User: The target is a bacterial SLH domain-containing protein, and the site mixes charged side chains, exposed backbone and greasy patches, mostly on loops. How can a 77-residue minibinder repay the cost of stripping water from such a surface?

The target sequence is MINTLYAAEIGHLAEHGVVSGYGDGTFGPSRMAARQHFAKMIILALGYQPAPTGACGFTDVVKYPVDPNDPYYPAGYVAACAAAGIAEGKTPAVFGPYDPITRAHLITMVARAAGLSDPPQGYRPPFGYFSPDHYPWATRAAYAGLLDRLVDMGPGFDFWAPATRAEVSLLLSQLLNR

The starting binder is MRKLKKLYGVYRVHKDEILKESEDLEDVKEFIKDNLEVLDFNVDDFKPSDENYKGNSQPFFTKDGVYYIESAYEVID

The two are predicted to dock like this:
Amino acid sequence: MINTLYAAEIGHLAEHGVVSGYGDGTFGPSRMAARQHFAKMIILALGYQPAPTGACGFTDVVKYPVDPNDPYYPAGYVAACAAAGIAEGKTPAVFGPYDPITRAHLITMVARAAGLSDPPQGYRPPFGYFSPDHYPWATRAAYAGLLDRLVDMGPGFDFWAPATRAEVSLLLSQLLNR
Amino acid sequence: MRKLKKLYGVYRVHKDEILKESEDLEDVKEFIKDNLEVLDFNVDDFKPSDENYKGNSQPFFTKDGVYYIESAYEVID
């Protein structure tokens, strides 16, 4: 892995305890991130507390046993994201915890967590319209400079592809720096 | 269009740890049987999804805590 994208940002998150790499000494920068794991990462990056046991309303999240070594995962982190207005379920009862987070959802959740405002009237982002739910947040993120370092950002950016752990690390590192 | 390589893995979240990863699910199942003292789950019952980009995960208890057997994906370009 000669050219690990966003290596500095990965290190920044590791220093803050948001990621720690794998037990074999690798990071997995090209691996996708599951939605439930991203929920933990963004809550840790924000320094928020996970929600209490029982707060999560997503049935596909709460069905799992609690690990005493990580008693808030995944339900406490998912519920905290929802309570903060950072994430919405796919429906009121369904979160999709094992699905890869898409680049559109990653950008939207980071933009919401950062509390970004609408850009000035007339601002045009480097991409065309792609979603009523995500385009406004992606536009806010672009204006704020949060997307500037995504190496393939531009008119052909594939918002519906799974995000990589490296891309997650880039955006969460920039969130930490705010 | 971004492309994915499908993998299977054993994962422990609080350590951000992958213990085993393989394109062959049977390698992962054999690793679990050989290396972990599973308390509540038969790993041969794990059925990953056939659907592209669809996640599939099964937690299981060991004496050391909760692990997950999962479909995992790596982006290839």

Expert: In general, by giving buried polar groups new partners and fitting nonpolar surfaces closely together. Every structure and outcome here is computed, not measured, with each effect drawn from comparing modelled interfaces. Each trial is judged against the parent, meaning the best design so far.

User: The first trial pairs Y11I with G55D. Binder Y11, on strand 1, has no steady target contact, while the backbone of loop residue G55 hydrogen bonds to target D99. What happens?

Expert: The pair is expected to hurt, and the model cannot place the variant with confidence. An aspartate beside target D99 could be repelled, but the two mutations cannot be separated.

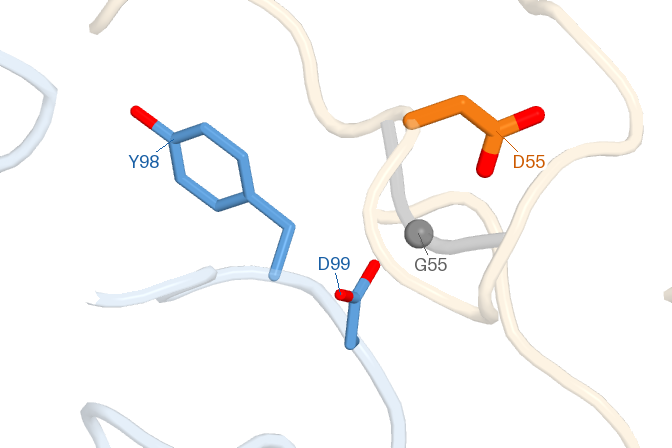
G55D near target Y98 and D99, with the variant laid onto the parent's pose, the old side chain gray, the new one orange and target residues blue. Each close-up shows one of several predicted models, with close polar atoms joined by dashes; the text counts only contacts that most of the models share.

User: Binder E21, on strand 2, forms a salt bridge with target R31. What about E21Q?

Expert: By the model, it is less likely to bind, and no reliable pose emerges. Glutamine has nearly the shape of glutamate but no charge, which suggests that the attraction to the arginine matters.

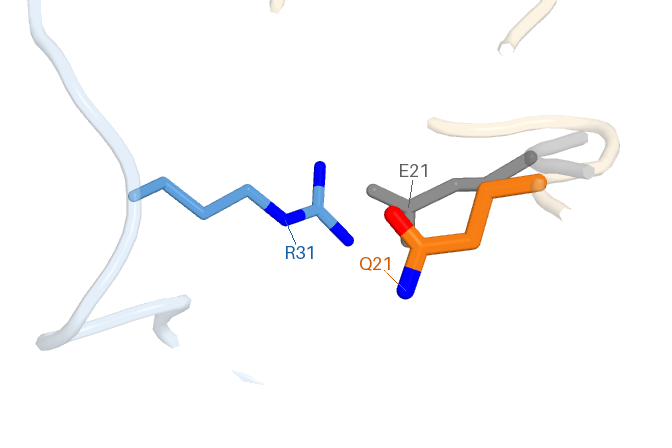
E21Q beside target R31.

User: How do N56L and A72E fare together? Binder N56, in a loop, grazes target Y98, and A72, on strand 4, grazes target R31 and M32.

Expert: They are expected to hurt, leaving the binder's position uncertain. Such faint original contacts explain little, and either mutation could be responsible.

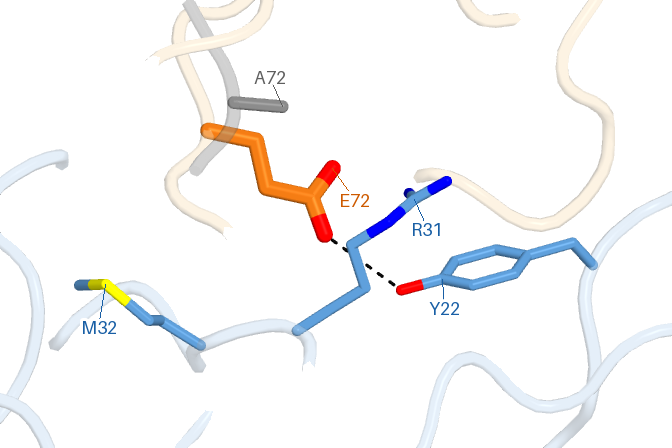
A72E with target Y22, R31 and M32.

User: Binder I18, on strand 2, rests against target Y22, and loop residue Y53 against target P162. What do I18H and Y53E do?

Expert: This variant is predicted to be less likely to bind and has no dependable pose. Both mutations put more polar groups against rings on the target, so lost hydrophobic packing is a plausible cause, at one position or both.

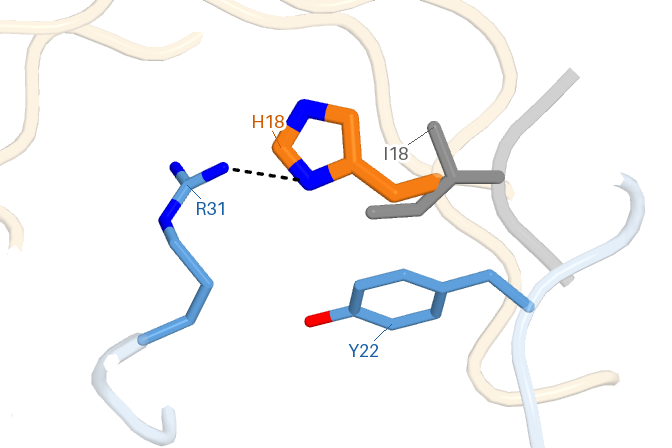
I18H with target Y22 and R31.

User: Binder K54, in that same loop, lies against target D99 and forms a salt bridge with it. What about K54Y?

Expert: The mutation is expected to hurt, and the model settles on no clear arrangement. Tyrosine gives up the charge pair, apparently without gaining enough in this loop as it stands.

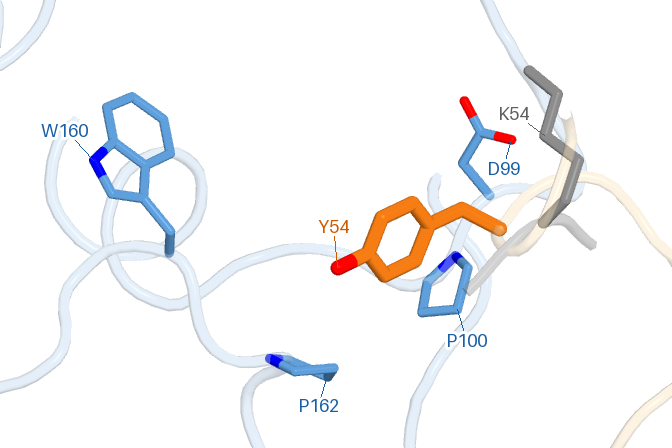
K54Y with target D99, P100, W160 and P162.

User: On strand 4, binder E74 touches target S30. How does E74Y do?

Expert: The model makes it less likely to bind, with no trustworthy pose. A bulky ring may fit poorly beside that small polar residue, though the contacts do not establish why.

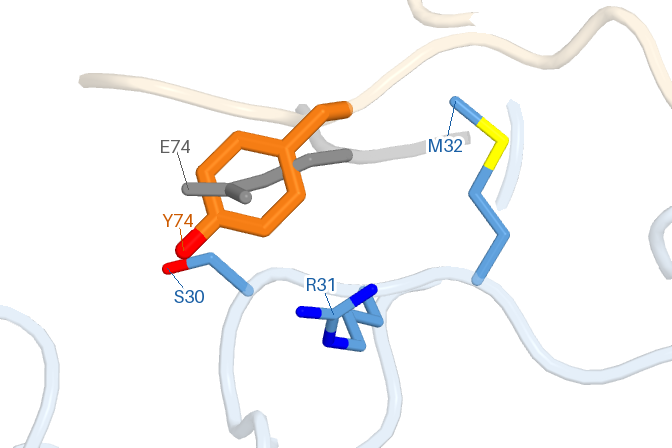
E74Y with target S30, R31 and M32.

User: Now K54Y comes with G55M. In the parent, binder K54 has its salt bridge to target D99, and G55 its backbone hydrogen bond to the same residue. What is the result?

Expert: Together they are expected to help greatly, and this design becomes the parent. The pose shifts. Binder Y54 lies against target Y98, while M55 nestles among target M32, A33, A34 and P100 and makes a backbone-to-backbone hydrogen bond with Y98. Elsewhere, binder L4 reaches target M32, Y11 meets target R31 and H14 hydrogen bonds to target D67, while I18 leaves target Y22.

Since K54Y alone is unfavorable, adding methionine makes the difference, probably because its flexible, nonpolar side chain fills a patch that glycine cannot. G55M is not tried alone, so the tyrosine may still contribute alongside it.

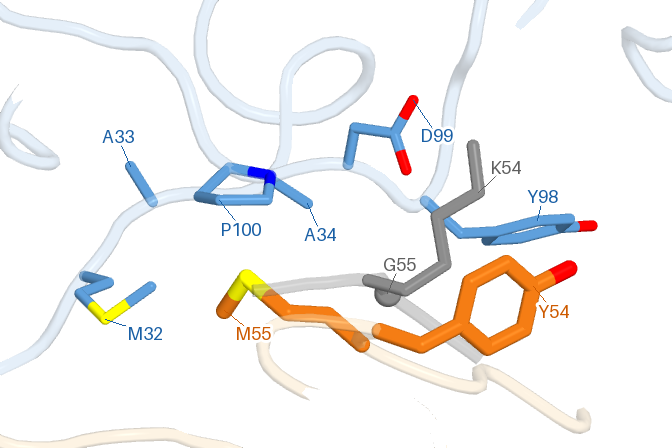
G55M and K54Y with target M32, A33, A34, Y98, D99 and P100.

User: In this parent, binder E21 both leans on target R31 and forms the salt bridge. What does E21Q do here?

Expert: It is far less likely to bind, by the model, and its placement is unresolved. The same loss of charge is unfavorable in both parents, strengthening the inference that target R31 needs an acidic partner.

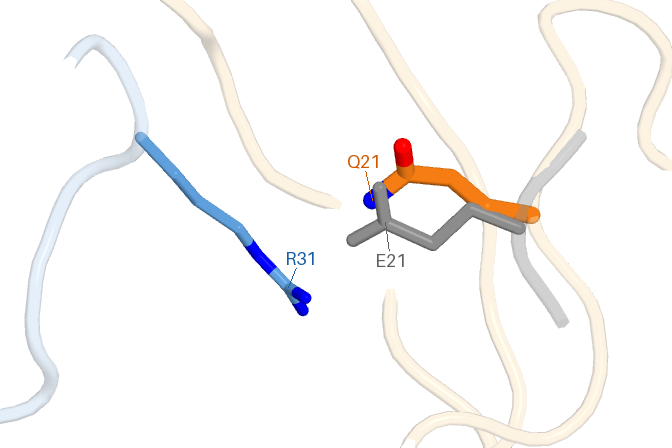
E21Q next to target R31.

User: What about H14N with F61K? Binder H14, in a loop, hydrogen bonds to target D67 and touches N69 and D70. Binder F61, on strand 3, sits against target V66.

Expert: The pair is expected to hurt badly, and no convincing pose remains. Asparagine may fall short of the acidic loop, or lysine may be a poor partner for valine. This trial cannot tell which.

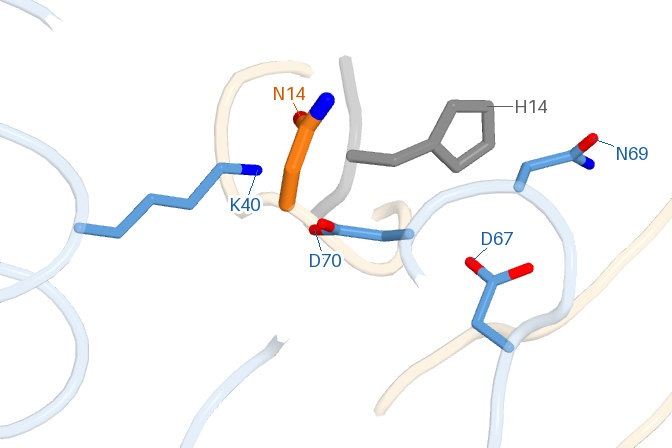
H14N near target K40, D67, N69 and D70, with the variant laid onto the parent's pose.

User: Binder I18 now only brushes target T26, F27, G28 and R31. What comes of I18V?

Expert: The model rates it much less likely to bind. Binder V18 rests against target Y22, but packing is lost between binder Y11 and target R31, and between binder D16 and target S20. Removing a single carbon may alter how strand 2 sits, although the light original contacts do not explain so large an effect.

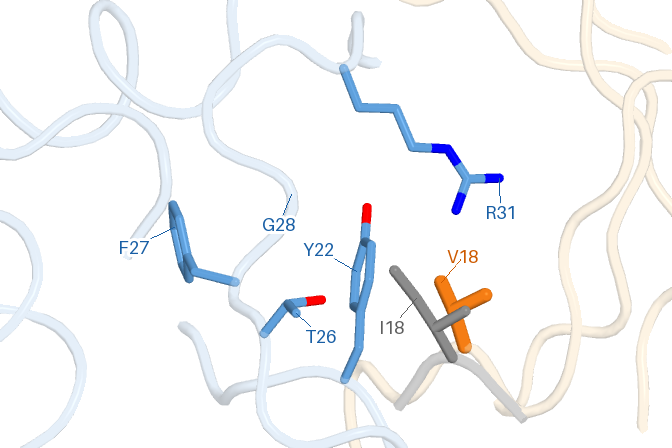
I18V with target Y22, T26, F27, G28 and R31.

User: Binder Y54 lies against target Y98, and Y68, on strand 4, skims target V66 and Y73. What happens with Y54K and Y68K?

Expert: They are expected to hurt a great deal, and the model finds no secure placement. Each trades an aromatic ring for a positive charge near nonpolar surface. Because Y68 changes too, this does not prove that position 54 needs tyrosine.

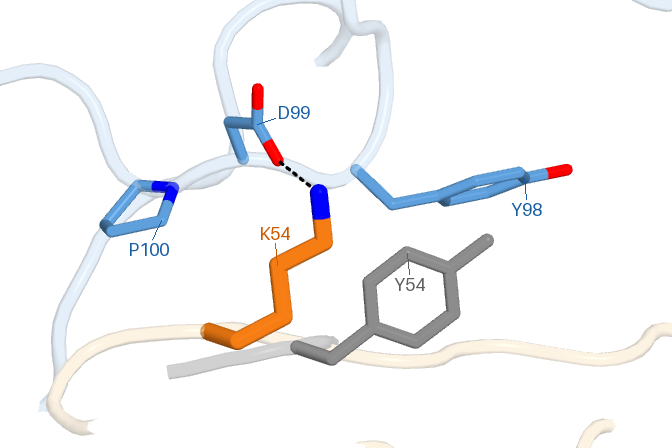
Y54K with target Y98, D99 and P100.

User: Next are M1Q and D16S. Binder M1, at the tip of the chain, grazes target D158. Binder D16, on strand 2, touches target V19 and S20, hydrogen bonds with the backbone and side chain of S20, and forms a salt bridge with target R165. How does the pair fare?

Expert: By the model, this design is less likely to bind. Binder Q1 has no steady contact, and S16 just brushes target G23. The pose shifts: binder H14 trades target N69 and D70 for H37 and Y73, binder V13 meets target D67, and binder Y11 leaves target R31. Losing the aspartate's polar network is the likelier cause, though it is not isolated.

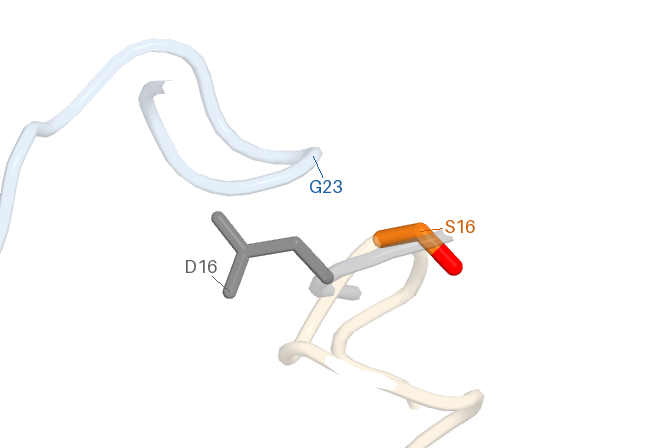
D16S near target G23, with the old binder laid onto the new pose.

User: Binder V75, on strand 4, makes a backbone-to-backbone hydrogen bond with target S30 and touches target T164. What about V75L?

Expert: It is expected to hurt considerably. Leucine keeps both contacts, yet the pose shifts. Binder D16 loses its backbone hydrogen bond to target S20, Y53 leaves target P100, and Y54 leaves target Y98. The longer side chain may nudge the whole binder out of position, so preserving local contacts is no guarantee.

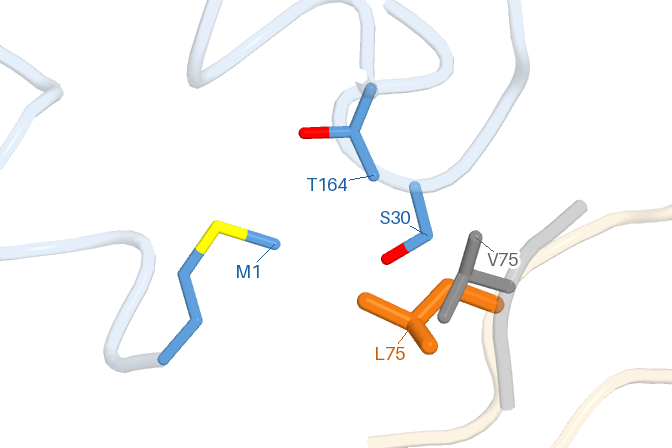
V75L with target M1, S30 and T164.

User: What does D16Y do by itself, given that binder D16 engages target V19, S20 and R165?

Expert: That variant is far less likely to bind, by the model, and cannot be placed reliably. Tyrosine removes the charge and adds bulk. Together with the serine variant, this suggests that the site prefers a compact acid able to pair with target R165.

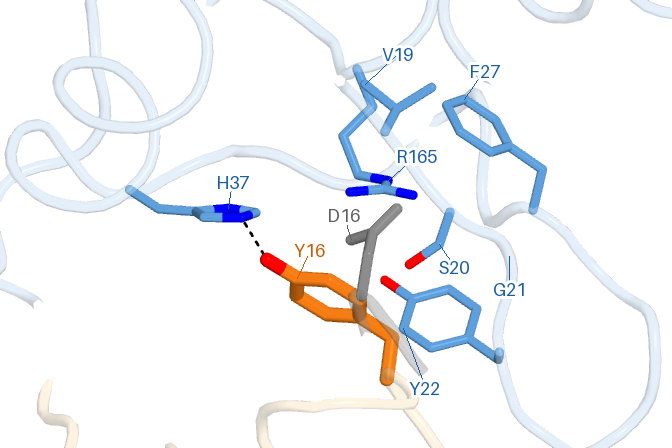
D16Y with target V19, S20, G21, Y22, F27, H37 and R165.

User: On strand 1, binder L4 sits against target M32 and P162. How does L4W fare?

Expert: It is expected to help, and it is carried into the parent. Tryptophan keeps the same partners, and its broad ring probably covers the methionine and proline more fully. Binder Y53 gains contact with target P162, E74 hydrogen bonds to target S30, and V75 settles against S30. In exchange, binder R2 leaves target A161 and V75 leaves target T164.

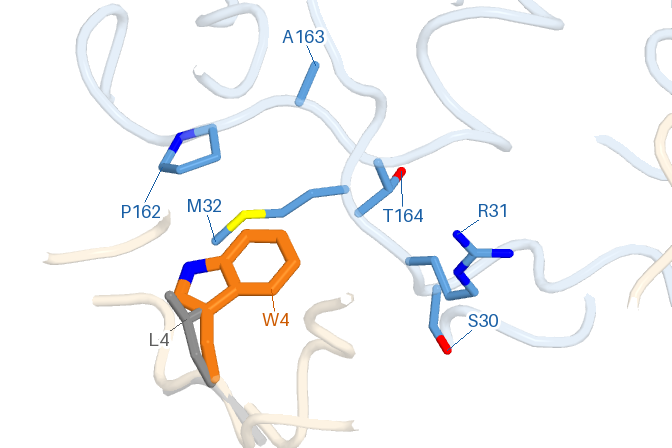
L4W with target S30, R31, M32, P162, A163 and T164.

User: Binder K29, in helix 1, has no steady target contact. What about K29R?

Expert: The model finds it about as likely to bind, so the parent stays. Arginine makes no steady contact either, as expected of a like-for-like swap away from the interface. Hydrogen bonds appear from binder D16 to target S20 and from binder E70 to target H37, with no evident net benefit.

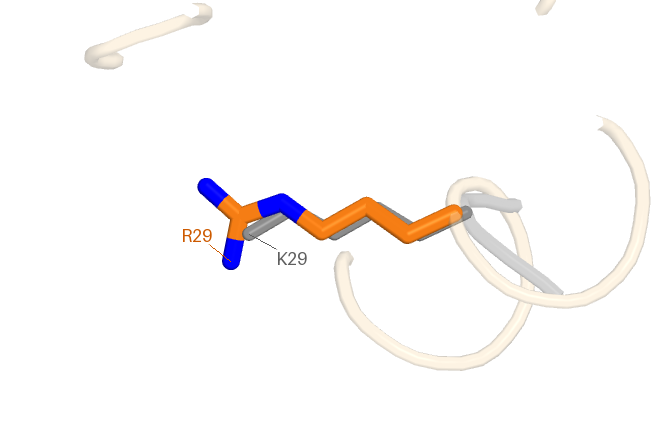
K29R, with no target residue close enough to be drawn.

User: And G9A with S71V? Neither binder G9, on strand 1, nor S71, on strand 4, steadily touches the target.

Expert: The predicted effect is essentially neutral, and neither is kept. Binder A9 grazes target R31, while V71 stays clear. Among other changes, binder Y11 gains target H37 and R2 regains target A161, while Y53 loses target M32 and P162. These gains and losses may roughly cancel.

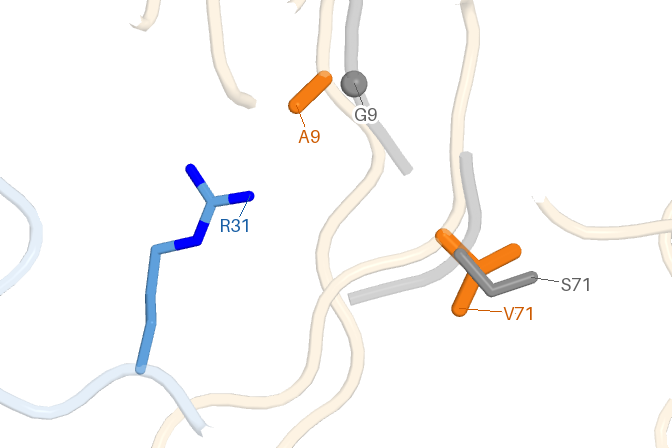
G9A and S71V with target R31.

User: Which design comes out best overall?

Expert: The one carrying L4W, K54Y and G55M. By the model, it is far more likely to bind than the starting design, and its interface is predicted with confidence.

Its sequence is MRKWKKLYGVYRVHKDEILKESEDLEDVKEFIKDNLEVLDFNVDDFKPSDENYYMNSQPFFTKDGVYYIESAYEVID

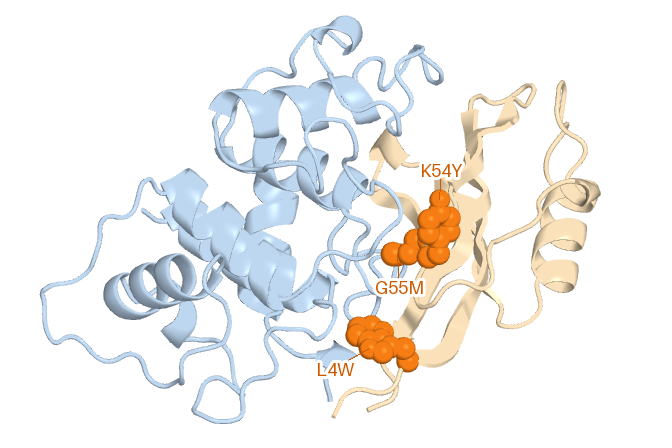
The whole final complex, with the target pale blue, the binder pale orange and side chains that differ from the start as orange spheres.

User: So what does this target want from a binder?

Expert: The predictions favor hydrophobic coverage flanked by well-matched charges. At binder position 55, methionine fits among target M32, A33, A34 and P100, accompanied by Y54 against target Y98. At position 4, a large aromatic suits target M32 and P162. Acids are favored at binder 16, facing target S20 and R165, and at binder 21, facing target R31.

The modelled interface also uses backbone pairing from binder Y73 and V75 to target M32 and S30, and a salt bridge from binder R2 to target E167, though none is tested by removal. Binder H14 by the target's acidic loop, and the rings at binder 53, 61 and 68, look worth keeping, with evidence only from paired mutations.

The predictions argue against removing either acid, shortening binder I18, lengthening V75, putting tyrosine at 74, or introducing K54Y without M55. Extra bulk is favored where there seems to be nonpolar surface left to cover, and disfavored where it disturbs the surrounding fit.